Substitutions in a minibinder against a Sphingomonadaceae thermonuclease family protein

The starting design is a 68-residue minibinder that sets two helices and a loop against its target, a thermonuclease family protein from Sphingomonadaceae. Nothing here is measured by experiment: all structures and binding effects are computational predictions.

Target, possibly a single domain: MSSCHAIDGDTLRCGEERIRLVGIDAPELPGHCRPGRMCAPGDPYAATSGLSDMVRSTMPIQRYGVDKYGRTIAALEGTQGDLSCAQLRDGNAIYKPQWDDRLHVARTCPGAMKV

Starting binder: SLFGFKELDEDSMIKIYKYYSKRGILTTKYFIEMALIFLDLAGPSGRVSTKEFLKNPEMQDLIRRILQ

Folding the sequences together gives this model.
Amino acid sequence: MSSCHAIDGDTLRCGEERIRLVGIDAPELPGHCRPGRMCAPGDPYAATSGLSDMVRSTMPIQRYGVDKYGRTIAALEGTQGDLSCAQLRDGNAIYKPQWDDRLHVARTCPGAMKV
Amino acid sequence: SLFGFKELDEDSMIKIYKYYSKRGILTTKYFIEMALIFLDLAGPSGRVSTKEFLKNPEMQDLIRRILQ
């Protein structure tokens, strides 16, 4: 997967495709947390910057599906390994079991989910 | 039965989480413990019978803690 840049702490745009990182929820940018939703705590700018710093020019991808917003749910390998796992380790996201397709995060970084 | 599946795989685990978390029974913390037990038992096949999973001593202990 090429031409990726971070949109927020759990979402990238790669060319025409929007990638939603599997199994995690990052803090929302201002105005993007819908009323009544329990949005992830933390600094959305730090989470976005952290993700951006780990993007490589070409990244291996595993696609799991498409959400109701048309984003591809996937795993990507960045400079620090799996991007979902790295965001969890850095405290830039929380683990969401309902979004962990095929237990990707649980299999890849079992220690990171305990945060 | 706690589960409606004869055999469990990674997809079954997510469905179990969704069902029991919605009912306030299964927290993220307890799901993590359950998922790790599942992954250990299933191994490379990614599958384990519900009977074998529920008989596992670690899973039995987890169920007790969830339902206390």
């Amino acid at each position: 997967m090429s031409s990726c840049h971070a949109i927020d702490g759990d979402t990238l745009r790669c060319g025409e495709e929007r990638i939603r990182l599997v199994g995690i929820d990052a803090p929302e940018l201002p105005g993007h947390c819908r009323p009544g939703r329990m949005c992830a705590p933390g600094d959305p700018y730090a989470a976005t910057s952290g993700l951006s710093d780990m993007v490589r020019s070409t990244m291996p991808i595993q696609r799991y599906g498409v959400d109701k917003y048309g984003r591809t749910i996937a795993a990507l390998e960045g400079t620090q390994g799996d991007l979902s796992c790295a965001q969890l380790r850095d405290g830039n996201a929380i683990y969401k079991p309902q979004w962990d397709d095929r237990l990707h995060v649980a299999r890849t970084c079992p220690g990171a989910m305990k945060v | 039965s706690l589960f409606g599946f004869k055999e469990l795989d990674e997809d079954s685990m997510i469905k179990i989480y969704k069902y029991y978390s919605k009912r306030g029974i299964l927290t993220t913390k307890y799901f993590i413990e359950m998922a790790l037990i599942f992954l250990d038992l299933a191994g490379p096949s990614g599958r384990v019978s519900t009977k074998e999973f529920l008989k596992n001593p670690e899973m039995q202990d987890l169920i007790r803690r969830i339902l206390q």

Binder helix 1 lies against target P97, Q98 and L103. Helix 2 shares P97 and L103 and also reaches target Y95, A106, R107, P110 and M113. Substitutions are always in the binder. Each trial is compared with the template, the best design so far.

Trial 1. If built, would a variant with I to R at position 32 be expected to outbind the template?

Prediction: Probably not; it would fall short. I32, in helix 2, packs against target Y95 and M113, and arginine keeps both contacts. A flexible, charged side chain presumably suits these largely nonpolar neighbours less well.

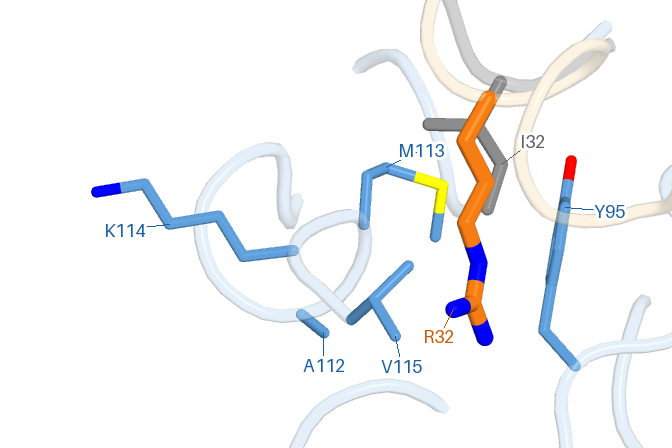
I to R at position 32 beside target Y95 and M113, with the old side chain gray, the new one orange and target residues blue. In every panel, a dashed line is a polar contact in that particular model; a bond that most other predictions lack is treated as absent in the text.

Trial 2. Up, down or flat: predicted binding after M to W at position 13, K to H at 18 and I to A at 32?

Prediction: Far down. In the template, M13 touches target L103, K18 touches Q98, and I32 meets Y95 and M113. The variant cannot be placed reliably. Tryptophan adds bulk and alanine removes it, but no substitution can be singled out.

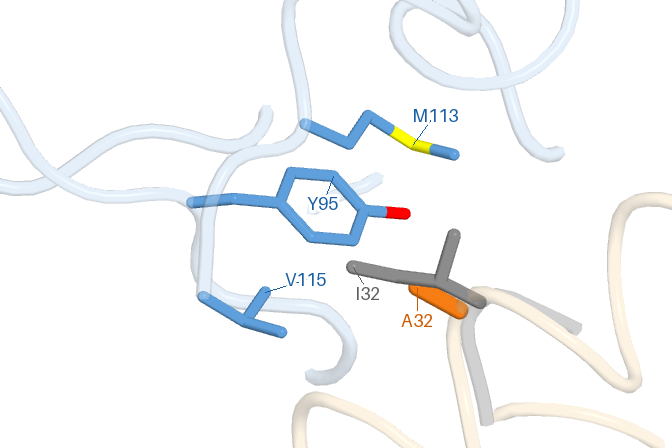
I to A at position 32, with target Y95, M113 and V115.

Trial 3. Does E to Q at position 10 leave modelled binding unchanged?

Prediction: No, it drops sharply. E10, in a loop, rests on target R102 and L103 and forms a salt bridge with R107. With glutamine, the binder's position becomes uncertain. The amide probably gives up the charge attraction without offering anything in return.

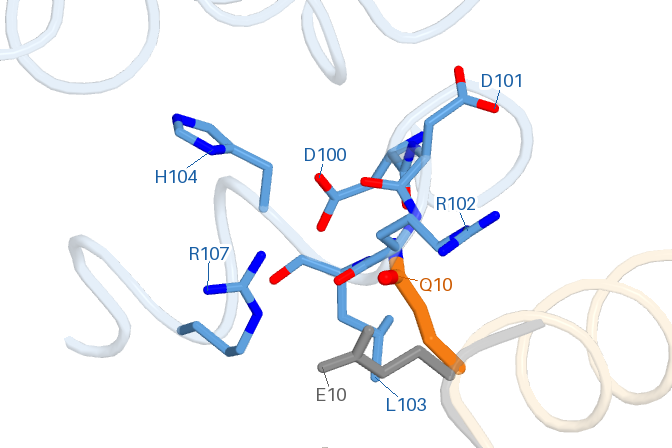
E to Q at position 10, overlaid on the template's pose near target R102, L103 and R107.

Trial 4. Weaker or stronger in the model: the binder with I to L at position 14, K to Q at 18 and T to N at 28?

Prediction: Much weaker. The template's I14 contacts target Q98 and L103, K18 contacts Q98, and T28 contacts P97. No dependable arrangement emerges for the variant, and the three effects cannot be separated.

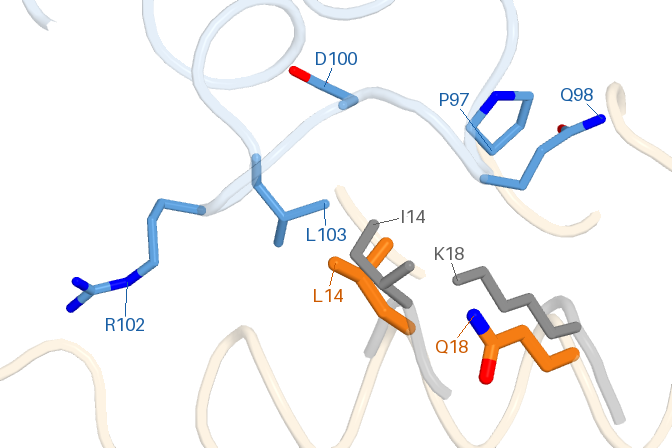
I to L at position 14 and K to Q at 18, with target P97, Q98 and L103.

Trial 5. Is the binder predicted to be worse than the template after F to H at position 38?

Prediction: Yes, far worse. F38, in helix 2, lies against target L103, and histidine leaves the docking unresolved. Its smaller, more polar ring is probably a poor cover for a leucine.

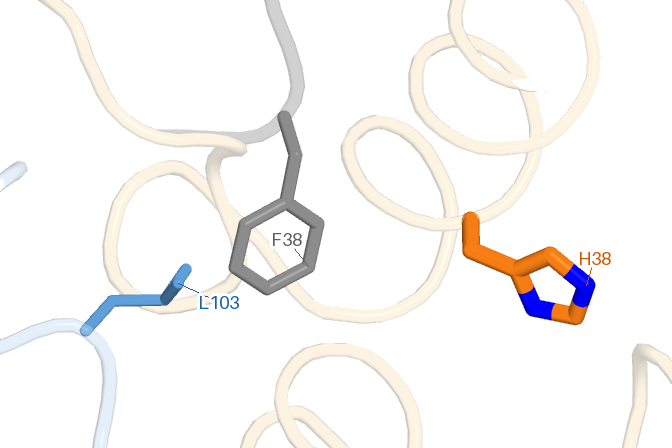
F to H at position 38, overlaid on the template's pose beside target L103.

Trial 6. Should I expect I to T at position 32 to boost binding?

Prediction: No, expect a steep decline. Where isoleucine meets target Y95 and M113, threonine yields no trustworthy complex. It keeps the branching but is shorter and polar. Together with the arginine result, this suggests a need for a sizeable hydrophobic side chain.

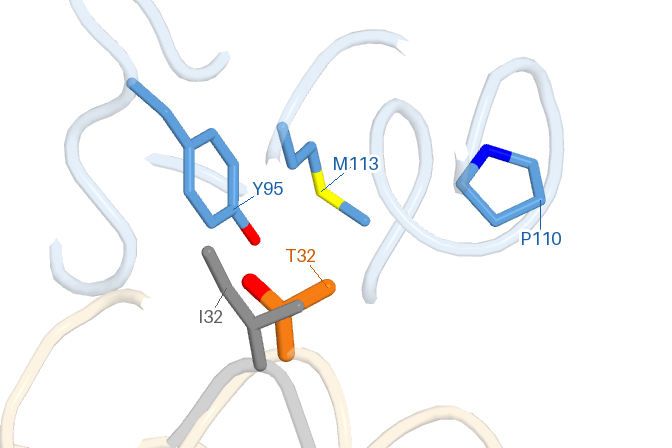
I to T at position 32, with target Y95, P110 and M113.

Trial 7. If built, would a variant with T to V at position 28 be expected to outbind the template?

Prediction: Most likely, yes. Both side chains sit on target P97 from helix 2, and binder L36 now also reaches target M113. Valine trades a hydroxyl for a methyl in nearly the same shape, which plausibly suits the nonpolar proline ring. V28 joins the template.

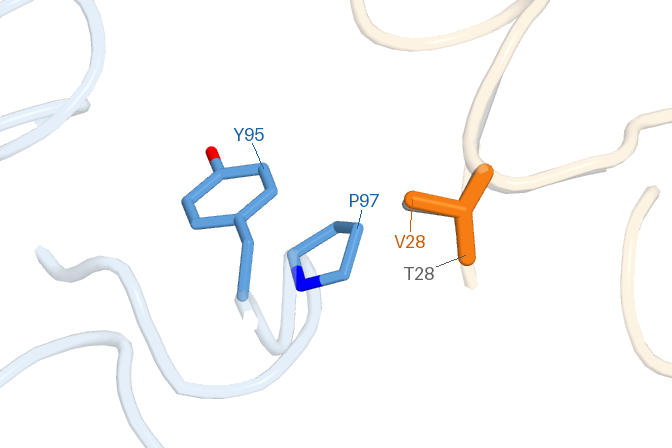
T to V at position 28, with target Y95 and P97.

Trial 8. Up, down or flat: predicted binding after S to E at position 1, E to A at 10 and Y to N at 30?

Prediction: Down. Positions 1 and 30 make no lasting target contact in either form. Alanine at 10 still touches target R102 and L103 but loses the salt bridges that E10 now makes with R102 and R107. That is a plausible cause, though it is not isolated.

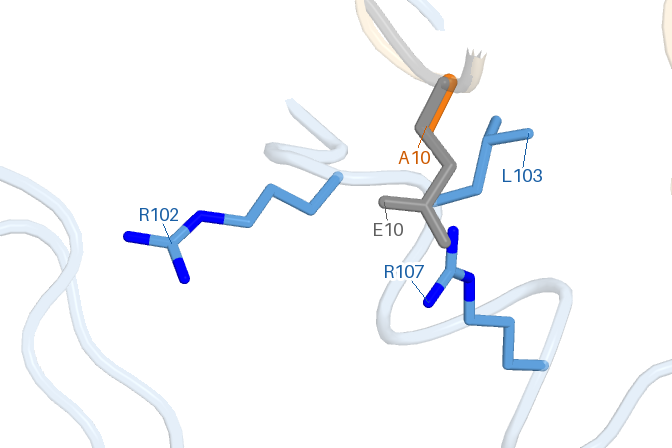
E to A at position 10, with target R102, L103 and R107.

Trial 9. Does L to S at position 39 leave modelled binding unchanged?

Prediction: No, it falls a long way. L39, in helix 2, nestles against target L103, A106 and R107. With serine, the model cannot settle on a placement, probably because so small and polar a residue leaves that patch uncovered.

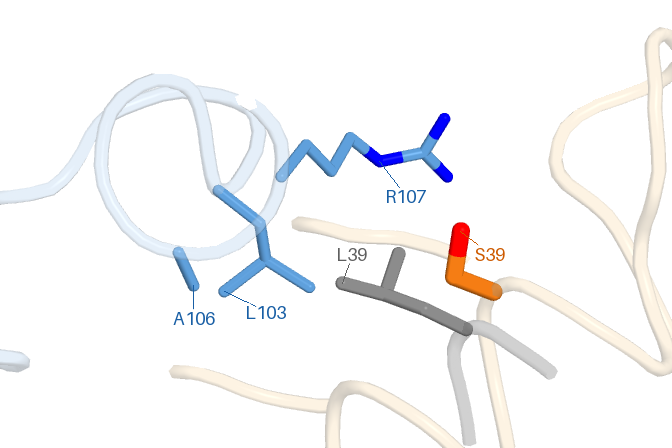
L to S at position 39, with target L103, A106 and R107.

Trial 10. Weaker or stronger in the model: the binder with E to L at position 10?

Prediction: Stronger. The salt bridges go, but leucine packs against target R102, L103 and R107. Binder D11 also gains contact with R102, and I14 with target D100. Arginine has a hydrocarbon stem, so hydrophobic packing can apparently more than replace charge pairing here, which polar glutamine and small alanine may be unable to do. L10 is carried forward.

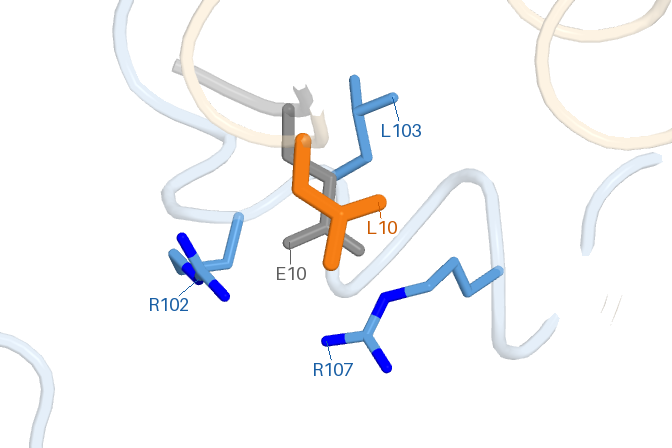
E to L at position 10, with target R102, L103 and R107.

Trial 11. Is the binder predicted to be worse than the template after Y to F at position 17, L to K at 36 and L to K at 39?

Prediction: Yes, by a wide margin. In the template, Y17 meets target P97 and Q98, L36 meets P110 and M113, and L39 meets L103, A106 and R107. The variant has no credible docking. Lysines on nonpolar surface near R107 look unfavourable, although the lost tyrosine hydroxyl may also matter.

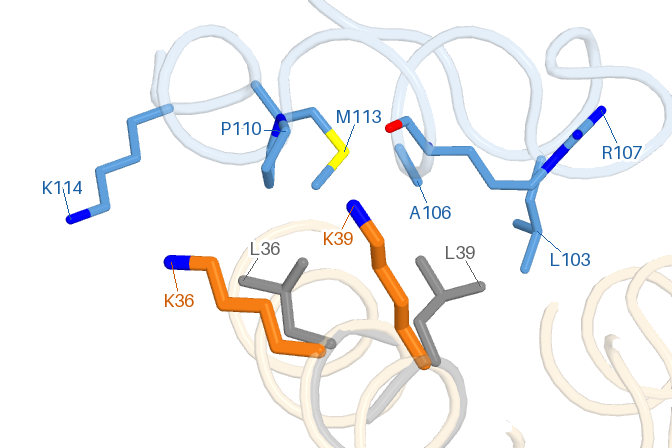
L to K at positions 36 and 39, overlaid on the template's pose near target L103, R107, P110 and M113.

Trial 12. Should I expect G to A at position 4, I to V at 14 and D to E at 40 to boost binding?

Prediction: Yes, a boost is likely. Positions 4 and 40 have no stable target contact before or after. In helix 1, the shorter V14 keeps target Q98 but gives up D100 and L103. These contacts do not explain the gain, and no one substitution can take credit. All three enter the template.

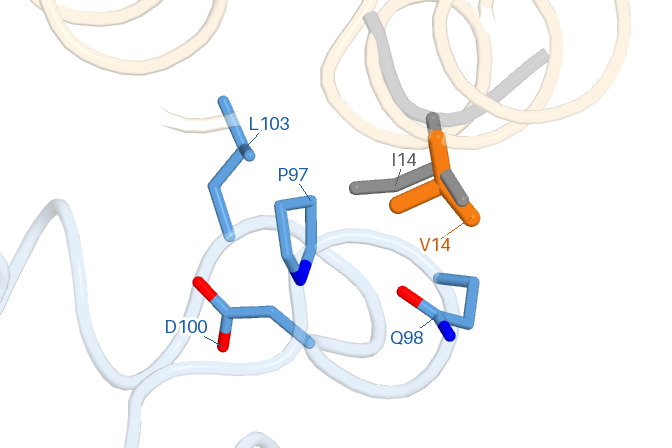
I to V at position 14, with target Q98, D100 and L103.

Trial 13. If built, would a variant with K to T at position 18, V to L at 28 and F to M at 38 be expected to outbind the template?

Prediction: Probably not; it would fall far short. The original residues touch target Q98, P97 and L103 respectively, and the variant's placement is unreliable. Positions 28 and 38 stay hydrophobic, so shape may matter, unless losing K18 is responsible.

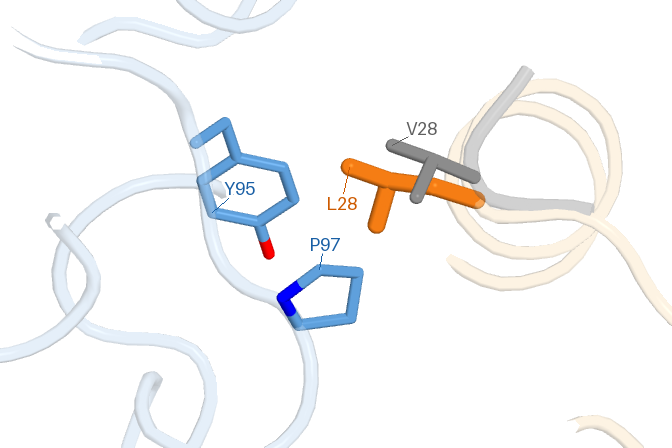
V to L at position 28, overlaid on the template's pose near target Y95 and P97.

Trial 14. Up, down or flat: predicted binding after V to I at position 14, V to T at 28 and M to I at 34?

Prediction: Far down. Position 14 shifts from target Q98 to L103, T28 stays on P97, and position 34 makes no persistent contact either way. Binder F31 loses its contact with target Y95. Reversing trial 7 probably contributes, but the contacts do not account for so large a drop.

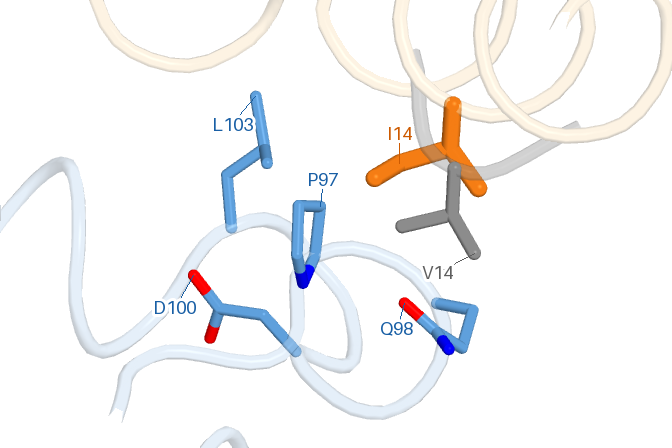
V to I at position 14, with target Q98 and L103.

Trial 15. Do L to Q at position 10, F to S at 31 and L to V at 36 leave modelled binding unchanged?

Prediction: No, it drops heavily. The template's L10 covers target R102, L103 and R107, F31 spans Y95, P97 and L103, and L36 touches P110 and M113. The variant finds no convincing fit. Each substitution removes hydrophobic surface, so any could contribute.

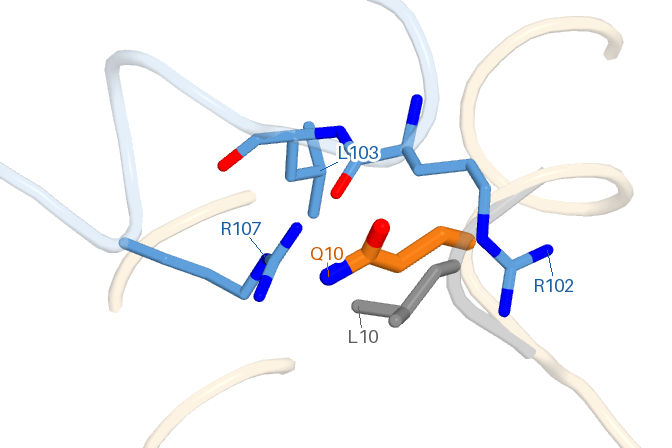
L to Q at position 10, overlaid on the template's pose near target R102, L103 and R107.

Trial 16. Weaker or stronger in the model: the binder with M to L at position 13, K to E at 22 and V to D at 28?

Prediction: Much weaker. M13 lies on target L103 and V28 on P97, while K22 has no regular target partner. How the variant sits is unclear. A charge against the proline is a reasonable suspect, but it is not tested alone.

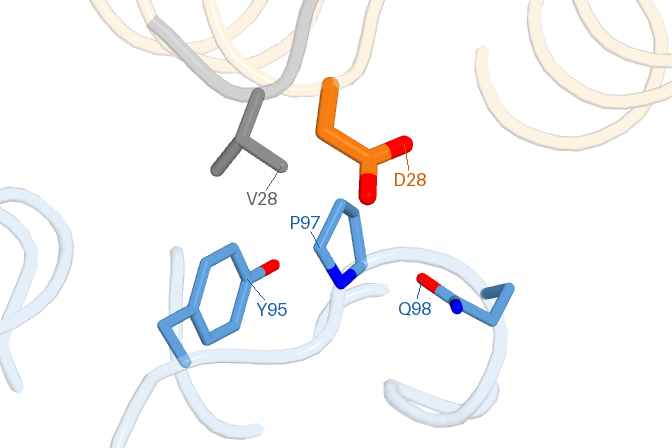
V to D at position 28, with target Y95, P97 and Q98.

The best design comes from trial 12 and carries A4, L10, V14, V28 and E40. It is predicted to bind far better than the start, with a confidently modelled interface.

Final binder: SLFAFKELDLDSMVKIYKYYSKRGILTVKYFIEMALIFLELAGPSGRVSTKEFLKNPEMQDLIRRILQ

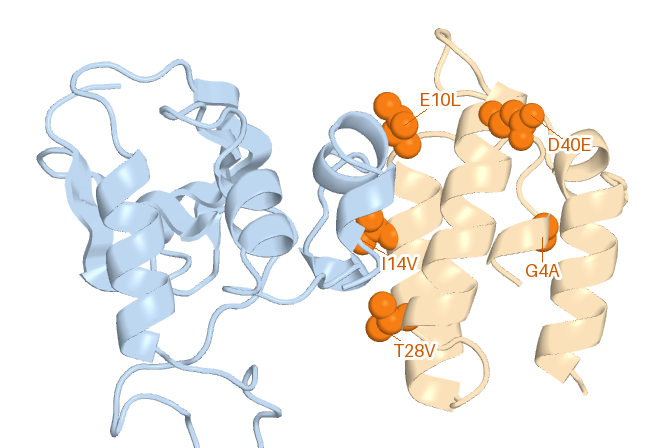
The final complex, with the target pale blue, the binder pale orange and side chains that differ from the start as orange spheres.

The predictions favour hydrophobic cover around target L103, supplied by binder L10, M13, F31, F38 and L39. At position 10, leucine is preferred even beside arginines, while binder D11 forms a salt bridge with target R102. Target P97 favours compact, nonpolar valine at 28, and Y95 and M113 favour isoleucine at 32. Binder V14, Y17 and K18 against target Q98, and L36 against P110 and M113, complete the interface, though they, like M13 and F31, are varied only in combination. The substitutions to avoid are polar ones on the nonpolar patches: glutamine at 10, arginine or threonine at 32, histidine at 38 and serine at 39 each lower predicted binding on their own.